User: Which surface of this bacterial thioredoxin family protein does the antibody Fv cover?

Target: MLKEINEACLDGFLVHPVAVLIFSSPWCTSCKKLATSLEGLCRRLESRVAFGMCDISANPSIPSKMQVFSVPALIVFKEGREVRRLQGQASEAEISKALEVYL

Starting antibody: VH: QVQLVQSGAEVKKPGASVKVSCKASGYTFTDFYIHWVRQAPGQGLEWMGWIDPEDGETNYAQKFQGRVTMTRDTSISTAYMELSRLRSDDTAVYYCARSIKIYYGGKYFVFRYWGQGTLVTVSS VL: DIQMTQSPSSLSASVGDRVTITCRASQSITDYLNWYQQKPGKAPKLLIYAADSLRSGVPSRFSGSGSGTDFTLTISSLQPEDFATYYCQQGGSDYVTFGQGTKVEIK

The two are predicted to dock like this:
Amino acid sequence: MLKEINEACLDGFLVHPVAVLIFSSPWCTSCKKLATSLEGLCRRLESRVAFGMCDISANPSIPSKMQVFSVPALIVFKEGREVRRLQGQASEAEISKALEVYL
Amino acid sequence: QVQLVQSGAEVKKPGASVKVSCKASGYTFTDFYIHWVRQAPGQGLEWMGWIDPEDGETNYAQKFQGRVTMTRDTSISTAYMELSRLRSDDTAVYYCARSIKIYYGGKYFVFRYWGQGTLVTVSS
Amino acid sequence: DIQMTQSPSSLSASVGDRVTITCRASQSITDYLNWYQQKPGKAPKLLIYAADSLRSGVPSRFSGSGSGTDFTLTISSLQPEDFATYYCQQGGSDYVTFGQGTKVEIK
Repeated sequence: MLKEINEACLDGFLVHPVAVLIFSSPWCTSCKKLATSLEGLCRRLESRVAFGMCDISANPSIPSKMQVFSVPALIVFKEGREVRRLQGQASEAEISKALEVYL
Repeated sequence: QVQLVQSGAEVKKPGASVKVSCKASGYTFTDFYIHWVRQAPGQGLEWMGWIDPEDGETNYAQKFQGRVTMTRDTSISTAYMELSRLRSDDTAVYYCARSIKIYYGGKYFVFRYWGQGTLVTVSS
Repeated sequence: DIQMTQSPSSLSASVGDRVTITCRASQSITDYLNWYQQKPGKAPKLLIYAADSLRSGVPSRFSGSGSGTDFTLTISSLQPEDFATYYCQQGGSDYVTFGQGTKVEIK
């Protein structure tokens, strides 16, 4: 299950050694497909990677400060700094490969 | 491996200054804050301030304002803390510690890595 | 300034006991609270960050809970190597504040 990320918990989420933030909205069918496709990866990596989800309609300030202008989007952070960004639909394999070098 | 290695113990007289070094390795030095924290014998931890090694910006605890100077040398990945006008109650172990810099300016300081500590003794 | 008050200041317990240490902030710090263990002559060691996140390599008998102003560190089954002083620390403001520490002694 992806942790919901809002302003109150954002900085605590970002201090994880590796964190993945997924941007979505309630009306985004492809966001739901992405979240579903990632369930296995999230379970396999939950001790090593913090996975979170930001609803851009409920939390507009977060995508604004991170310059996320469309969903789905995914940002990989290492030690609080963005190291990779994937826009649009991405496969579990593509996301797993993007994370590999930072683990 | 991230390491913070501090300079050796110092003995000083009241009124003198001390400069403690903290050499960082195993990471990009300018990407993280360096904090200084001291601990008097038998006492708790007391935060002194931080330096951003990228631009040299500092933020000092009010108690030490005017007496502490934090600097760095990025060419050798080393941070420094200098405390002036020493008194006997400055006798303490001085630690350096690293925290992340959240890129949009968010602030949450977590100290995963610490130096081994430097004992500074101030006695007449 | 945000004040951090730990309770108790010291305690004695037996191996196998459940130990609870509390930390109260003078104003809300959301979940920006860390716990450290310090043994004599050593630097502090991070155990828990973001109130309840266990640092990799820390034994699972350690856990944290709380948010806002009230936080708890729990050791579910005390071991001989857990003799130490424990500090909470708020880190979500322009400055850092530590609690005064809790010394845990093993009987």

Expert: It covers a helical stretch around the target's Asp11, Gly12, Leu14 and Val15, the loop carrying His16 and Pro17, and a neighbouring patch with Lys65, Met66, Phe77, Glu79 and Arg81. Numbering is sequential along each chain. All structures and binding effects here are predictions from modelled interfaces, not measurements.

User: What happens with heavy-chain R112F?

Expert: It is predicted to be beneficial and becomes the reference. Arg112, in CDR-H3, hydrogen-bonds to the backbone of the target's Val15 and rests against Pro17. Phenylalanine gives up the bond but keeps the proline contact, while heavy-chain Tyr104 gains packing against the target's Asp11. A nonpolar ring probably suits proline better than a charged group does.

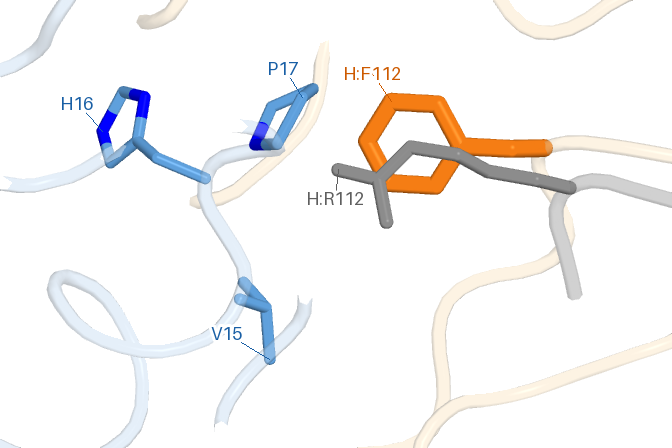
Heavy-chain R112F beside target Val15, His16 and Pro17, with the old side chain gray, the new one orange and target residues blue. These views use one predicted model apiece and draw its polar contacts as dashes; the text goes by what most predictions agree on, which may be fewer bonds.

User: And light-chain Y49T?

Expert: This candidate is predicted to bind more weakly, so the reference stands. The framework residue Tyr49 lies against the target's His16 and hydrogen-bonds to it. Threonine makes no lasting contact, presumably because it is too short.

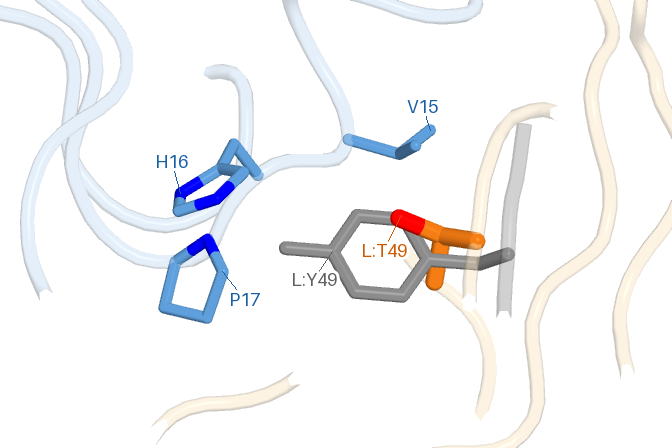
Light-chain Y49T near target Val15, His16 and Pro17.

User: How about heavy-chain Y104H+V110G?

Expert: The pair is predicted to be severely damaging and is dropped. In the reference CDR-H3, Tyr104 touches the target's Leu10, Asp11, Leu14 and Lys65, and Val110 covers Val15. Both changes remove nonpolar surface, but the candidate has no reliable pose, and their effects cannot be separated.

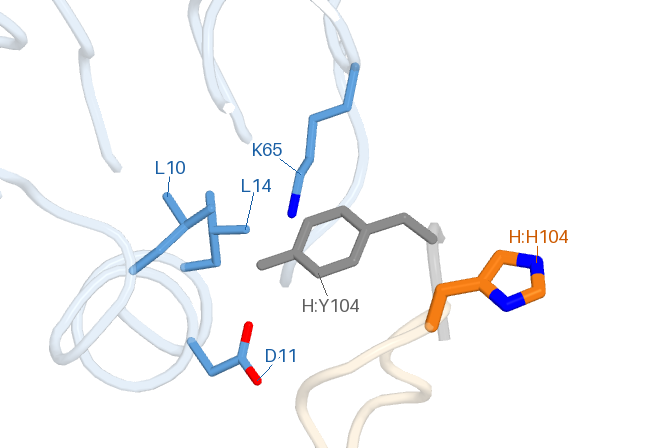
Heavy-chain Y104H laid onto the earlier pose, with target Leu10, Asp11, Leu14 and Lys65.

User: What about heavy-chain I102L + light-chain Y49P?

Expert: That is a predicted loss, and neither change is kept. In CDR-H3, Leu102 adds the target's Leu14 to the Asp11 contact that isoleucine makes. Light-chain Pro49, however, only grazes His16, and heavy-chain Lys107 loses its backbone hydrogen bond to the target's Asp11. Removing Tyr49 plausibly contributes, as it does with threonine.

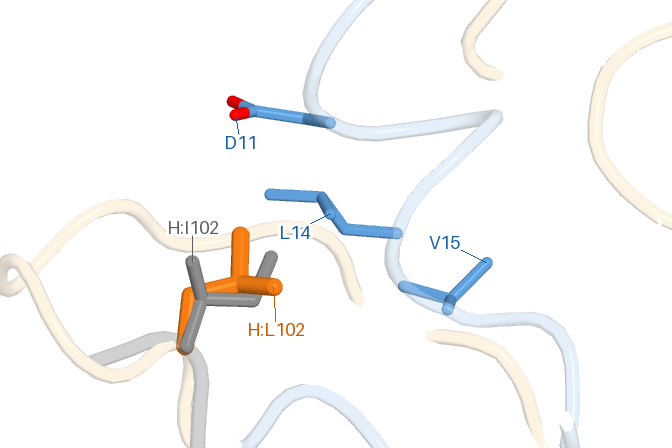
Heavy-chain I102L beside target Asp11, Leu14 and Val15.

User: How does heavy-chain R98S + light-chain S56Q fare?

Expert: It is predicted to bind far more weakly and is discarded. In the reference, Arg98 at the base of CDR-H3 forms a salt bridge with the target's Glu79, whereas Ser56 in CDR-L2 merely brushes Ser47. Losing the charge pair is the likelier cause, though the changes come together and no dependable pose emerges.

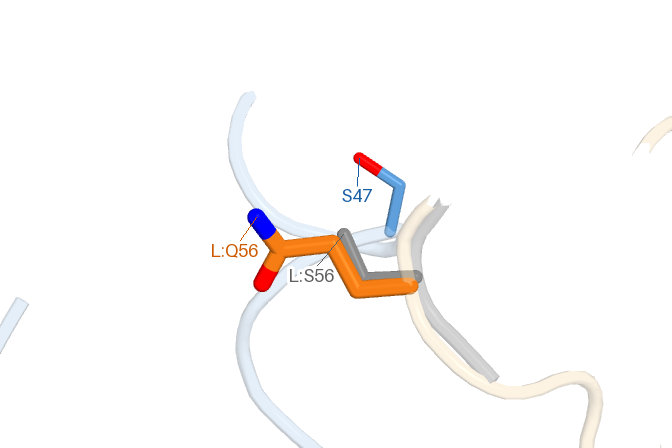
Light-chain S56Q laid onto the earlier pose, near target Ser47.

User: What does heavy-chain F32Y+I102L do?

Expert: It gives a predicted gain, and both changes join the reference. In CDR-H1, Tyr32 keeps phenylalanine's packing on the target's Glu79 and adds a hydrogen bond, a natural pairing of hydroxyl and carboxylate. Leu102 extends beyond the target's Asp11 to Leu14 and Val15. Heavy-chain Tyr104 also shifts from Leu10 and Asp11 toward Met66 and Phe77. Neither change can take the credit alone.

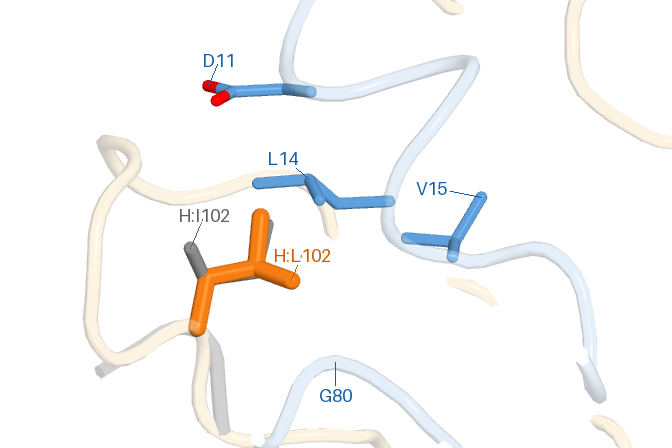
Heavy-chain I102L with target Asp11, Leu14, Val15 and Gly80.

User: And heavy-chain Y104I?

Expert: The change is predicted to be deleterious, so Tyr104 stays. It now lies against the target's Lys65, Met66 and Phe77, with a hydrogen bond to Glu82 and a backbone one to Lys65. Isoleucine holds none of these contacts, suggesting that hydrophobicity is insufficient without tyrosine's reach and hydroxyl.

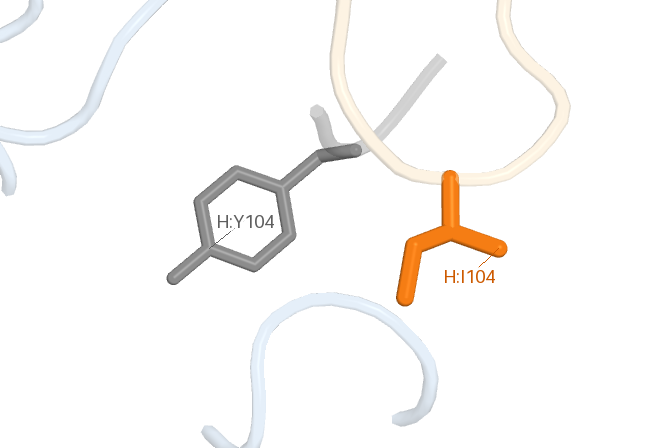
Heavy-chain Y104I, with the old binder laid onto the new pose and no target residue close enough to draw.

User: What about heavy-chain Y108L?

Expert: Weaker binding is predicted, and Tyr108 remains. This CDR-H3 ring spans the target's Asp11, Gly12 and Val15, while leucine misses Gly12. Glycine leaves the helix backbone exposed, which a flat ring probably covers better than a branched side chain.

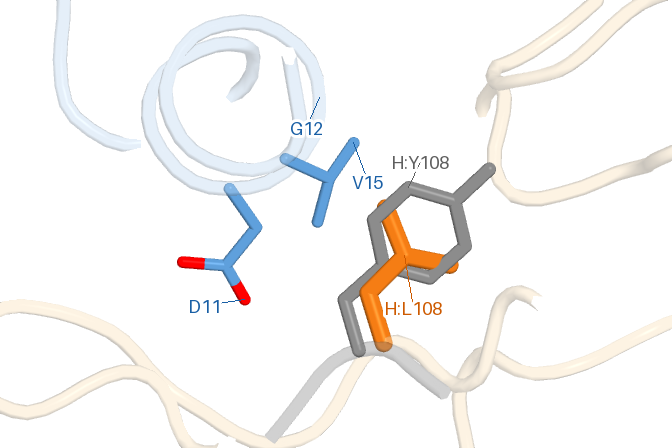
Heavy-chain Y108L against target Asp11, Gly12 and Val15.

User: How does heavy-chain F112Y compare?

Expert: It is predicted to be damaging, so Phe112 is retained. Tyrosine keeps the contact with the target's Pro17 and adds a hydrogen bond to the Val15 backbone, so the contacts alone don't explain the result. Arginine makes that bond too, and perhaps it fails to repay the cost of taking a polar group out of water.

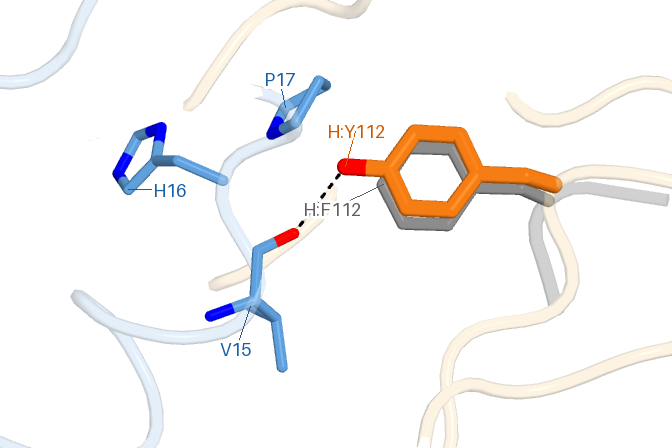
Heavy-chain F112Y beside target Val15, His16 and Pro17.

User: And heavy-chain I100K+Y104D?

Expert: Together they are a predicted loss, leaving the reference unchanged. In CDR-H3, Lys100 preserves isoleucine's packing on the target's Val15 and Glu79, adding a backbone hydrogen bond at Val15 and a salt bridge to Glu79. Asp104 leaves the Met66 and Phe77 patch for Leu10 and Leu14, close to the like-charged Asp11. Repulsion may contribute, but heavy-chain Phe112 also loses Pro17, and the lysine's own effect is unresolved.

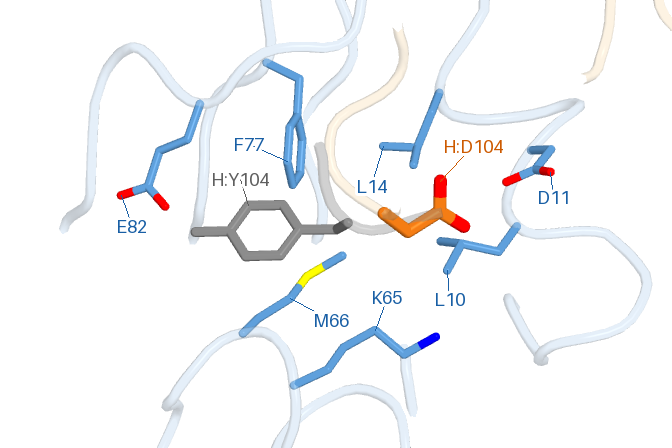
Heavy-chain Y104D amid target Leu10, Asp11, Leu14, Lys65, Met66, Phe77 and Glu82.

User: What happens with heavy-chain Y32F+F112I?

Expert: The candidate is predicted to bind much more weakly and is set aside. Phe32 still touches the target's Glu79 but cannot hydrogen-bond to it, and Ile112 loses the Pro17 contact that phenylalanine makes. Either or both could account for the drop.

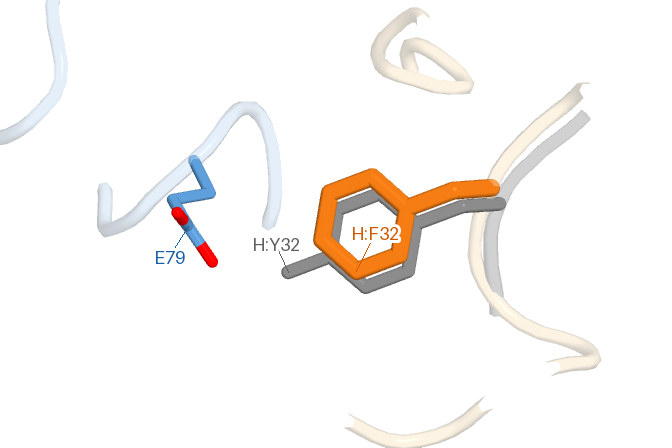
Heavy-chain Y32F next to target Glu79.

User: How about heavy-chain G105N + light-chain Y32S?

Expert: The pair is predicted to be neutral and is not adopted. In CDR-H3, Gly105 hardly meets the target, and asparagine finds no stable partner. In CDR-L1, serine gives up Tyr32's hydrogen bond to the backbone of the target's Ala8 and its packing on Asp11 and Gly12. Heavy-chain Tyr104 moves back toward Asp11 and Leu14, which may compensate.

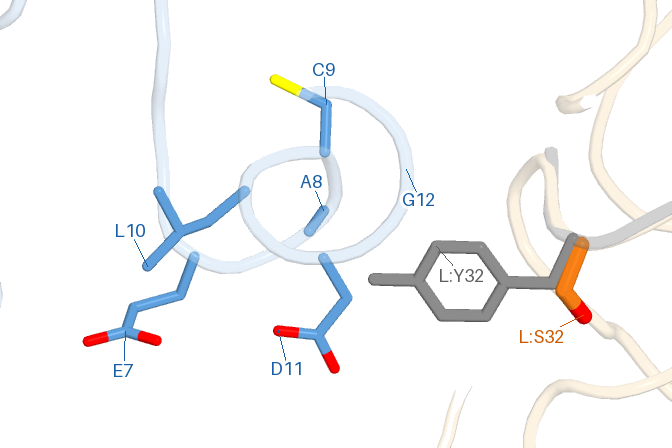
Light-chain Y32S beside the target stretch from Glu7 to Gly12.

User: And heavy-chain L102N?

Expert: It is predicted to be tolerated, with no clear difference, so Leu102 stays. Asparagine keeps the contact with the target's Leu14, loses Val15 and hydrogen-bonds to Asp11. This spot borders both charged and nonpolar surface, so the trade plausibly evens out.

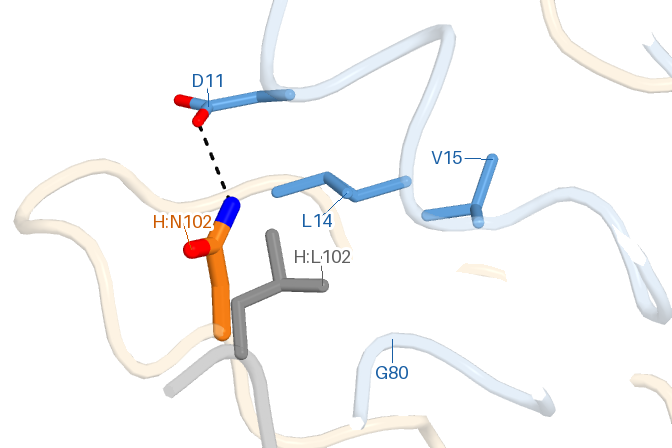
Heavy-chain L102N with target Asp11, Leu14, Val15 and Gly80.

User: What does light-chain Y32K do?

Expert: It is predicted to be advantageous and becomes the reference. Lysine gives up tyrosine's contacts with the target's Ala8 and Gly12, but still lies against Asp11 and now forms a salt bridge with it. Charge pairing appears to be worth more here than the ring, consistent with the neutral serine-containing candidate.

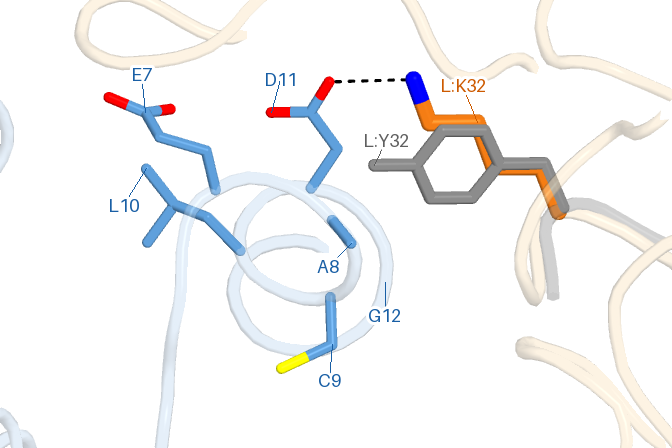
Light-chain Y32K beside the target stretch from Glu7 to Gly12, including Asp11.

User: And light-chain R55E?

Expert: The charge reversal is predicted to be neutral and is not carried forward. Neither arginine nor glutamate at this CDR-L2 position makes a persistent target contact, which probably explains the indifference.

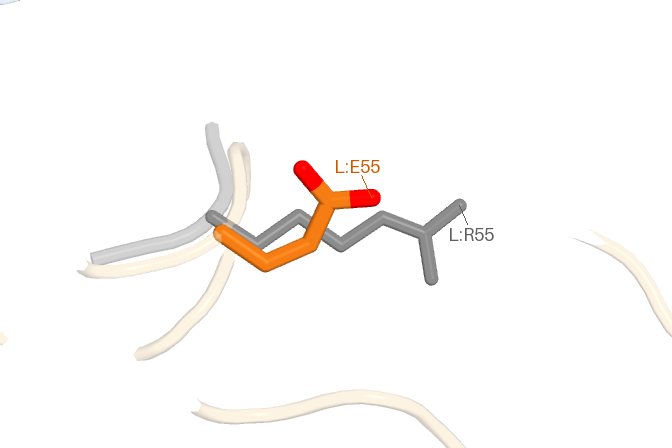
Light-chain R55E, with no target residue close enough to draw.

User: Which design is best overall, and what does this target want from a binder?

Expert: The best carries heavy-chain F32Y+I102L+R112F and light-chain Y32K. It is predicted to bind far more tightly than the starting antibody, with a confidently modelled interface.

Its sequence is: VH: QVQLVQSGAEVKKPGASVKVSCKASGYTFTDYYIHWVRQAPGQGLEWMGWIDPEDGETNYAQKFQGRVTMTRDTSISTAYMELSRLRSDDTAVYYCARSIKLYYGGKYFVFFYWGQGTLVTVSS VL: DIQMTQSPSSLSASVGDRVTITCRASQSITDKLNWYQQKPGKAPKLLIYAADSLRSGVPSRFSGSGSGTDFTLTISSLQPEDFATYYCQQGGSDYVTFGQGTKVEIK

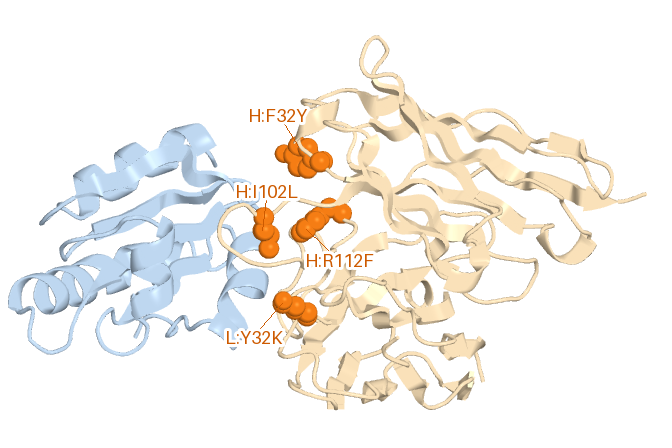
The whole final complex, with the target pale blue, the binder pale orange and side chains that differ from the start as orange spheres.

The predictions favor complementary partners for the target's charges: light-chain Lys32 for Asp11, and heavy-chain Arg98 and Tyr32 for Glu79, although those two are only changed alongside other residues. Heavy-chain Asp31 pairs with the target's Arg81 but is never varied.

They also favor aromatic rings: heavy-chain Tyr104 over the target's Lys65, Met66 and Phe77, heavy-chain Tyr108 over Gly12, heavy-chain Phe112 on Pro17, and light-chain Tyr49 on His16. Heavy-chain Ile100, Leu102 and Val110 surround the target's Val15, though position 102 also accepts asparagine.

They argue against replacing those rings with smaller side chains, putting a polar group at heavy-chain 112 and, less certainly, placing an acid near the target's Asp11. An added hydrogen bond does not by itself ensure a predicted gain.